Substitutions in a minibinder against a phage integrase SAM-like domain-containing protein

A tryptophan with phenylalanines close by was the most distinctive residue of the binding site, lying at one end of a largely hydrophobic, helical surface. The target was a phage integrase SAM-like domain-containing protein from Bacteroidales, possibly a single domain of it. All structures were computed, and every statement about binding was inferred from them without any measurement.

Target sequence: MNYSKDGITVAAMLDTRRTKPNEKYPVKIRVTYRRDRRYYPTGKDLTPEEWEMLGTTKARALVAVRKDIESSYQIVRAAVEDLAGNGGFSLDALNDRLKGAASNTVNAMFRAKIAELEKAGRVGSMLVYDNVLKGLERFAGERIQFDAVTVSWLKRYADFLTKEGKVQTTIFLWFLQVF

Starting binder sequence: MTEEQKELLIDALAEFFELIMELRALRRRGRKKGDDDVDEEEAEELLEMIEDLFRQFEEIRKAQ

Folding the sequences together gives this model.
Amino acid sequence: MNYSKDGITVAAMLDTRRTKPNEKYPVKIRVTYRRDRRYYPTGKDLTPEEWEMLGTTKARALVAVRKDIESSYQIVRAAVEDLAGNGGFSLDALNDRLKGAASNTVNAMFRAKIAELEKAGRVGSMLVYDNVLKGLERFAGERIQFDAVTVSWLKRYADFLTKEGKVQTTIFLWFLQVF
Amino acid sequence: MTEEQKELLIDALAEFFELIMELRALRRRGRKKGDDDVDEEEAEELLEMIEDLFRQFEEIRKAQ
Repeated sequence: MNYSKDGITVAAMLDTRRTKPNEKYPVKIRVTYRRDRRYYPTGKDLTPEEWEMLGTTKARALVAVRKDIESSYQIVRAAVEDLAGNGGFSLDALNDRLKGAASNTVNAMFRAKIAELEKAGRVGSMLVYDNVLKGLERFAGERIQFDAVTVSWLKRYADFLTKEGKVQTTIFLWFLQVF
Repeated sequence: MTEEQKELLIDALAEFFELIMELRALRRRGRKKGDDDVDEEEAEELLEMIEDLFRQFEEIRKAQ
């Protein structure tokens, strides 16, 4: 996960600059432009050993982590390429673009709704939305894009929810065939 | 996608989750009784509501 063009670099890296109690370090996306750099979190922590094997591993848990890290990398790289193509690249412009992208997730909107309901004293509704958000995050992570929520995605989500409840029924097979 | 469309989508997702939970609960009640006729009618109603939600999701995503 490396990109370099027009004096801009984008790389996924293991941030070993900070000591961790459990030998894990955060994976970050580093963007360098001229003499400045910015670091963007991926939300993933890996040991140095896991990091070294990340590109070649067949372990299901690490394959999932690699996909999440690559997704974070591609989001940052796409923002860099778009800004650079428009002739106005700066690290501040990149930060602003990425702030918009982060606030433009299903997860962020759910959190805003939960906060609104809590402030209004609507505790029952707040707990419903909080429970829904937890299910979404177990299924698809913490950066769910609105564009990703298709009917196909919803069918997979329903499958996930029924398997968590240990329900393997004709209803599930019917659901797949009808939708 | 507008902020209004995003609000509609997260409310639809919450309803979708609730309908799936209702289907799970319906399945468990049916196993206890061994009477599938009651479970099938309620399940069809819930599946129709989910199908309506799928159309709603598509409309939200296609709005320009």

The 64-residue binder had two helices joined by a loop. Below, positions up to 64 belong to the binder, and residues numbered above 100, such as the tryptophan W174, belong to the target. Each design was made from and compared with the reference, the best design up to that point.

Design 1 changed L to I at position 13, A to V at position 14 and G to I at position 30, all in helix 1, and was predicted to improve binding. I13 kept the leucine's contact with F110 and added L136. Alanine 14 had reached only Y129, whereas valine also met F110 and V132. Position 30 had no stable target contact before or after. Fuller packing of this hydrophobic patch probably helped, although no substitution was tested alone. This design became the reference.

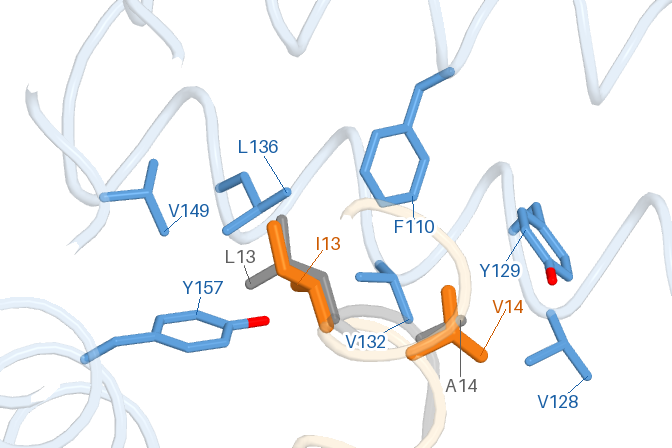
L to I at position 13 and A to V at position 14 near target F110, Y129, V132 and L136, with old side chains gray, new ones orange and target residues blue. Here and below, any dashes link polar atoms that lie close in one sampled model; the description keeps to bonds found in a majority of the models.

Design 2 combined D to G at loop position 35 with R to K at position 61 in helix 2, giving a predicted gain. Position 35 made no lasting target contact as either residue. Arginine 61 had hydrogen-bonded to the backbone of F146 and V149, and lysine kept only the bond to V149. Elsewhere, R27 gained packing against W174, and A43 against F179. Glycine may have eased the loop geometry, but the local contacts did not explain the gain. Both substitutions were carried into the new reference.

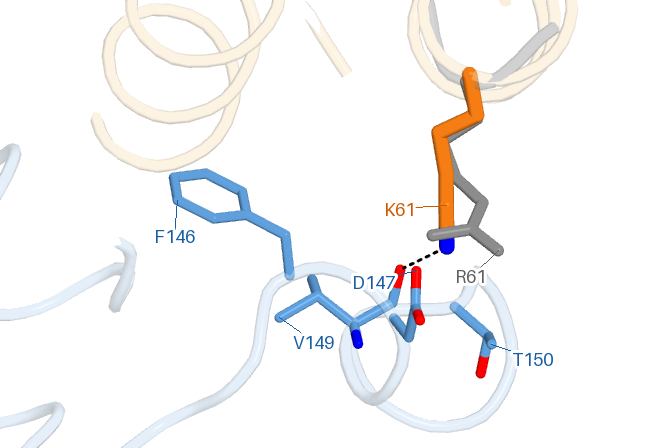
R to K at position 61 beside target F146, D147, V149 and T150.

In design 3, F to Y at position 17, R to E at position 28 and R to E at position 55 left predicted affinity essentially unchanged. Tyrosine preserved the phenylalanine's packing on V132 and L161 and added a hydrogen bond to N131, with no evident benefit. Neither charge reversal involved a steady target contact. The reference was retained.

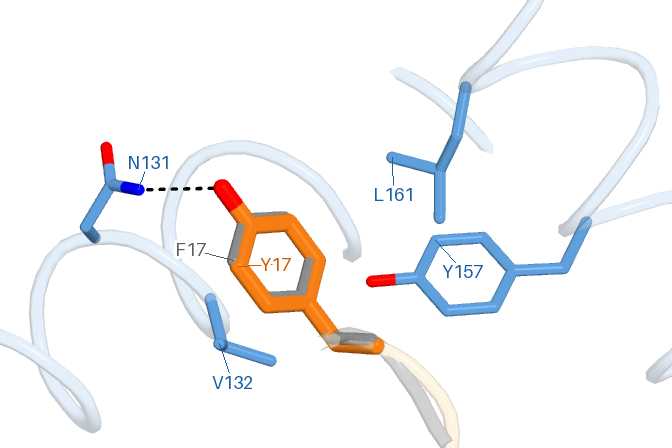
F to Y at position 17 with target N131, V132, Y157 and L161.

Design 4 introduced I to K at position 13 and V to I at position 14, and produced a large predicted loss. It could not be placed on the target with confidence, so its contacts were uncertain. The likeliest cause was a charged lysine where isoleucine had packed against F110 and L136, though a larger residue 14 might also have crowded F110, Y129 and V132.

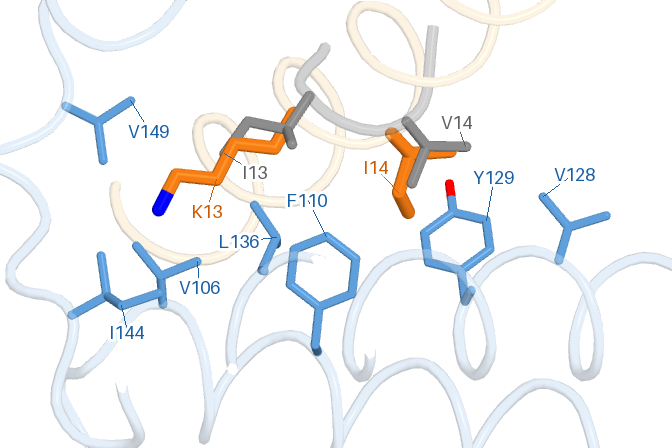
I to K at position 13 and V to I at position 14, overlaid on the reference pose near target F110, Y129 and L136.

With K to Y at position 6 and I to A at position 10, design 5 had much lower predicted affinity. Tyrosine still lay against M109 and F146 but lacked the lysine's hydrogen bond to N104. Isoleucine 10 had spanned M109, F110, K113 and F146, of which alanine reached only F110. The smaller side chain probably left this part of the interface underfilled, but the two effects were not separated.

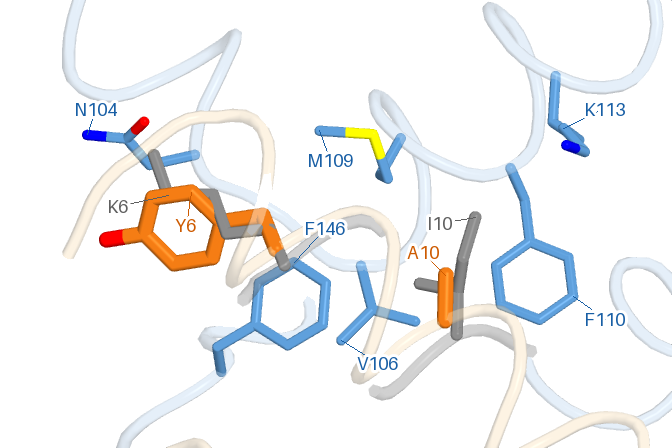
K to Y at position 6 and I to A at position 10 facing target N104, M109, F110, K113 and F146.

Design 6, with I to F at position 13 and F to M at position 16, was predicted to impair binding. F13 extended beyond F110 and L136 to V106, V149, W153, L154 and Y157. M16 held on to L154 and Y157 but gave up A158 and F172. More contacts at position 13 thus did not ensure a better design, perhaps because the ring was too bulky for the space. Thinner packing at position 16 may have contributed.

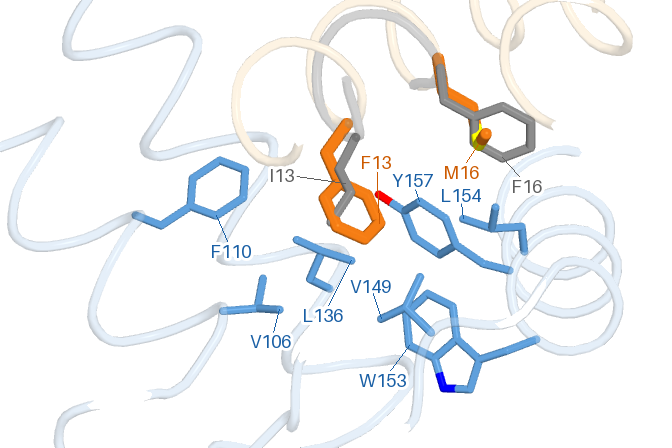
I to F at position 13 and F to M at position 16 among target F110, L136, W153, L154 and Y157.

Design 7 replaced F with Q at position 16 and L with A at position 23, and predicted affinity fell sharply. Of the four residues that F16 had covered, glutamine touched only L154, also hydrogen-bonding to its backbone. A23 kept F175 but lost I171. One polar bond was presumably poor compensation for hydrophobic packing removed at two places along helix 1.

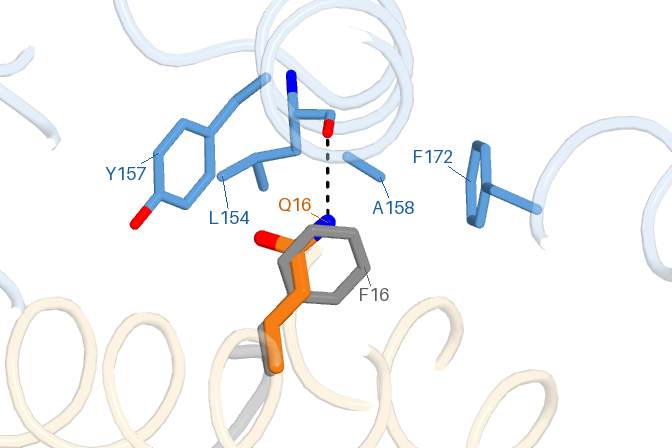
F to Q at position 16 next to target L154, Y157, A158 and F172.

For design 8, F to Y at position 17, E to M at position 18 and D to S at position 36 made little difference to predicted binding. Y17 again added a hydrogen bond to N131. Residue 18 only grazed V128 as either glutamate or methionine, and loop residue 36 had no persistent target contact. The salt bridge from E7 to K113 disappeared without an apparent net cost.

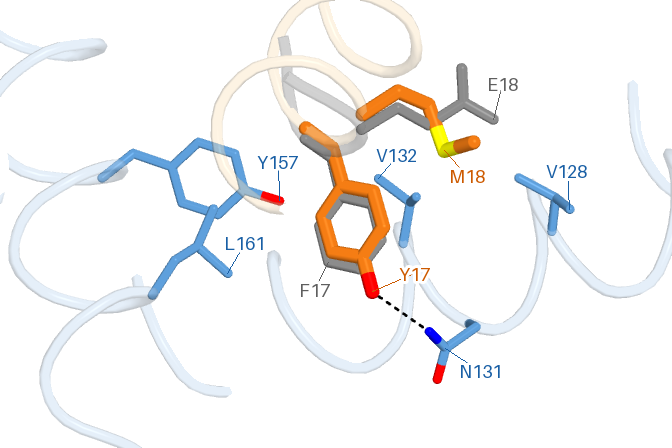
F to Y at position 17 and E to M at position 18 near target V128, N131, V132 and L161.

Design 9 changed F to L at both position 16 and position 54, with a neutral predicted outcome. L16 retained L154 and Y157 while losing A158 and F172, and L54 in helix 2 matched the phenylalanine's contacts with V151, L154 and K155. Neither position seemed to require an aromatic ring. Since L16 lost the same partners as M16, those missing contacts alone were unlikely to explain design 6.

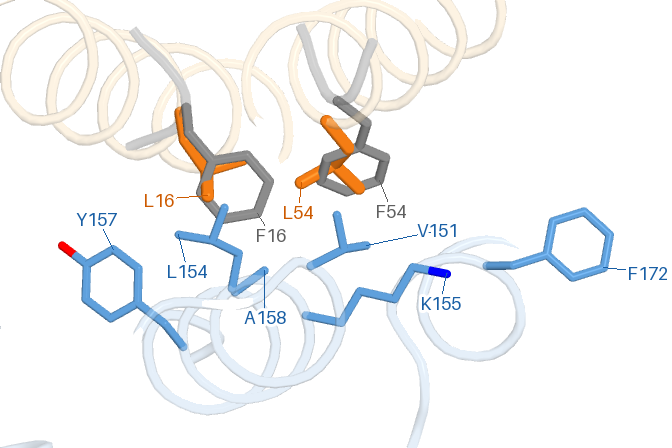
F to L at positions 16 and 54 against target V151, L154, K155 and Y157.

Design 10 brought together L to Q at position 9, F to L at position 16 and F to Y at position 17, and predicted affinity stayed level. Glutamine packed on F146 as leucine had, suggesting that position 9 could accept a polar group. L16 lost only F172 this time, and Y17 kept V132 and L161 without bonding to N131.

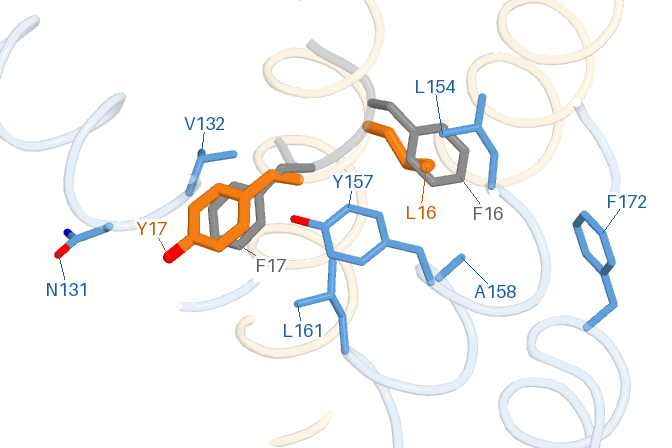
F to L at position 16 and F to Y at position 17 with target V132, L154, Y157, A158 and L161.

In design 11, L to D at position 23 and I to G at position 50 were predicted to impair binding severely. L23 had rested on I171 and F175, and I50 on F172, while their replacements barely reached the nearby phenylalanines. Contacts from R27 to W174 and from A43 to F179 also went. A carboxylate probably suited this aromatic patch poorly, and glycine both removed a side chain and may have loosened helix 2.

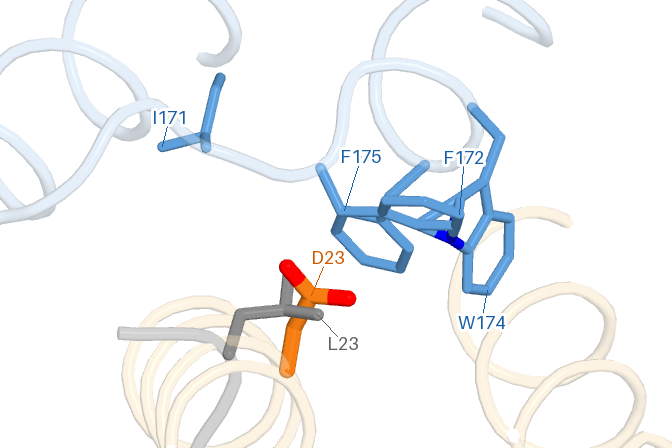
L to D at position 23 beside target I171, F172, W174 and F175.

Design 12 paired E to D at position 7 with I to F at position 13, for a large predicted loss. Aspartate kept the salt bridge to K113 and no longer sat close to the like-charged E116, a seemingly harmless change. F13 again reached past F110 and L136 to V106, V149 and W153, while I10 lost K113. The recurrence pointed to crowding by phenylalanine, though the contacts did not explain why this loss exceeded that of design 6.

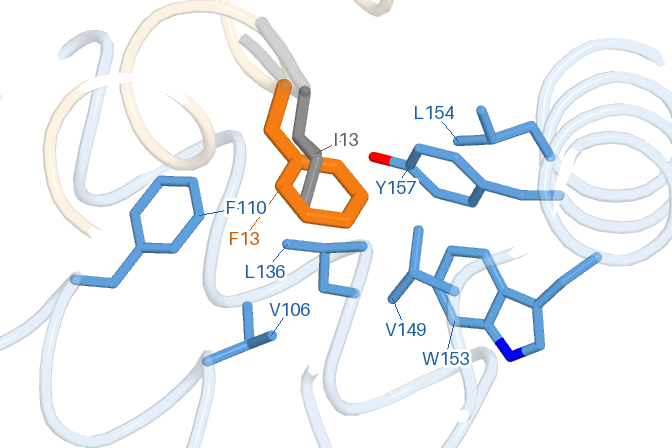
I to F at position 13 surrounded by target V106, F110, L136, V149 and W153.

Design 13 carried E to M at position 3, K to Q at position 6 and R to F at position 31, and was predicted to bind about as well as the reference. M3 packed on M109, which glutamate had only brushed. Q6 stayed against N104, M109 and F146 without the hydrogen bond, and F31 gave up the arginine's salt bridge to E164. Both polar interactions appeared dispensable, unless the new packing offset them, which made I10 the likelier source of the loss in design 5.

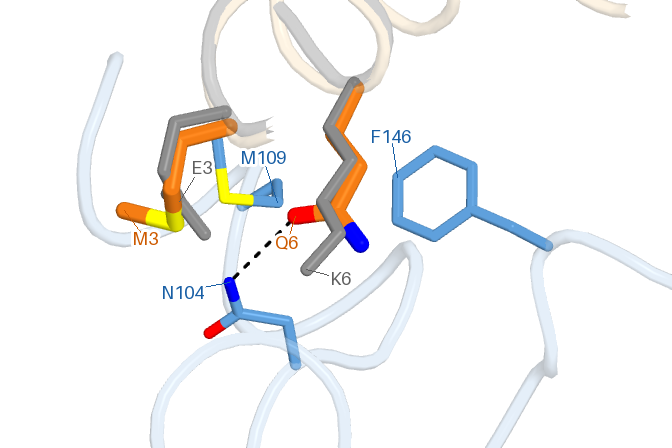
E to M at position 3 and K to Q at position 6 near target N104, M109 and F146, with the old binder overlaid on the new pose.

Predicted affinity was lower for design 14, which changed I to F at position 50 and E to H at position 58. F50 packed on F175 instead of F172, and H58 scarcely touched V151, where glutamate had packed. R27 lost W174 and A43 lost F179 as other contacts formed nearby. The larger ring may have disturbed the fit at the aromatic patch, although the histidine could have shared responsibility.

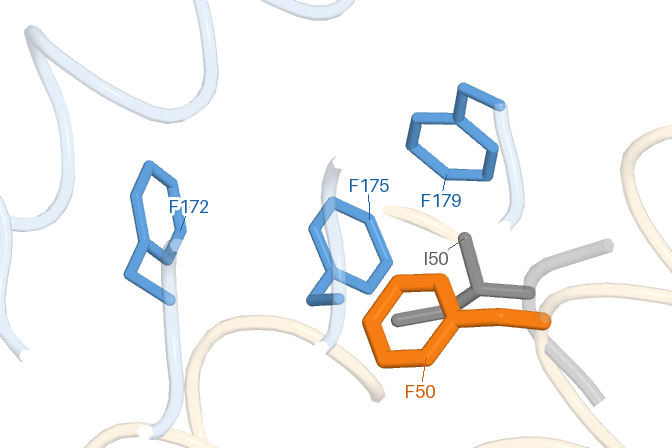
I to F at position 50 near target F172, F175 and F179.

Design 15, with E to G at position 7 and F to L at position 16, showed no appreciable predicted change. Glycine removed both the salt bridge to K113 and the unfavorable approach to E116, which may have cancelled out. L16 once more kept L154 and Y157. This tolerance at position 7 further implicated F13 in design 12.

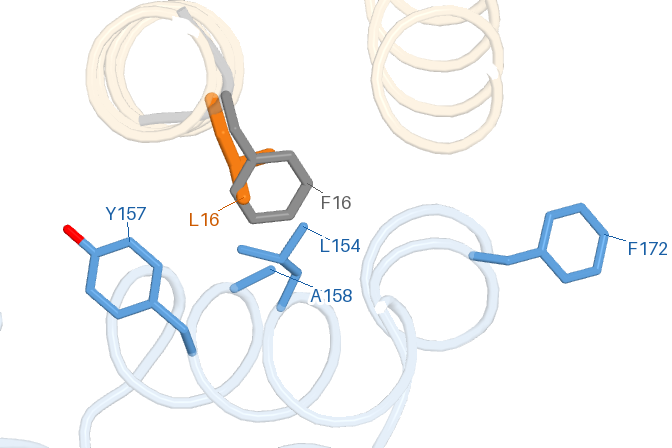
F to L at position 16 with target L154, Y157, A158 and F172.

Design 16 made the substitutions E to L at position 7, I to V at position 10 and K to L at position 61, and suffered a large predicted loss. The binder shifted on the target. L7 traded the K113 salt bridge for packing on M109, and V10 lost K113 and F146 while gaining Y129. L61 packed on V149 and T150 but could not supply the lysine's hydrogen bond to the V149 backbone. Because losing the salt bridge had been tolerated, the shorter residue 10 and the missing bond were the stronger suspects.

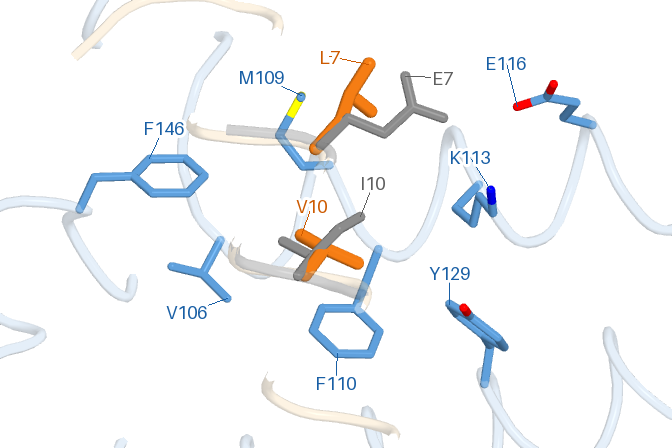
E to L at position 7 and I to V at position 10 facing target M109, F110, K113, Y129 and F146.

Design 2 remained the best overall, with a confidently modelled interface and much higher predicted affinity than the starting binder. It carried I13, V14, I30, G35 and K61. In this model, I30 also packed against W174 and F179.

Final binder sequence: MTEEQKELLIDAIVEFFELIMELRALRRRIRKKGGDDVDEEEAEELLEMIEDLFRQFEEIKKAQ

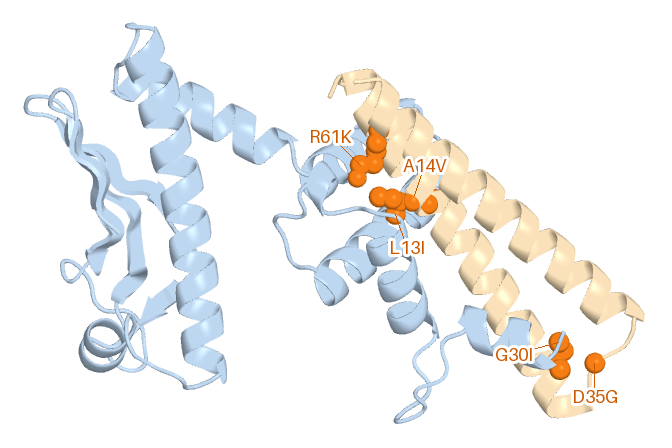
The final complex, with the target pale blue, the binder pale orange and side chains that differ from the start shown as orange spheres.

Taken together, the predictions favored a continuous hydrophobic face with closely matched side-chain sizes, although most positions were judged from combined substitutions. Around target F110, the preferred binder residues were isoleucine at positions 10 and 13 and valine at position 14. Along target L154 to L161, phenylalanine or leucine served at positions 16 and 54, and phenylalanine or tyrosine at position 17. The target patch from I171 to F175 favored L23 and I50, and the V149 backbone was best met by a hydrogen-bond donor such as K61. Binder positions 7, 9, 18 and 31 appeared more permissive. The predictions argued against shortening residue 10, placing a charge or an aromatic ring at position 13, putting glutamine at position 16, using small or charged residues at position 23, and replacing I50 with glycine or phenylalanine.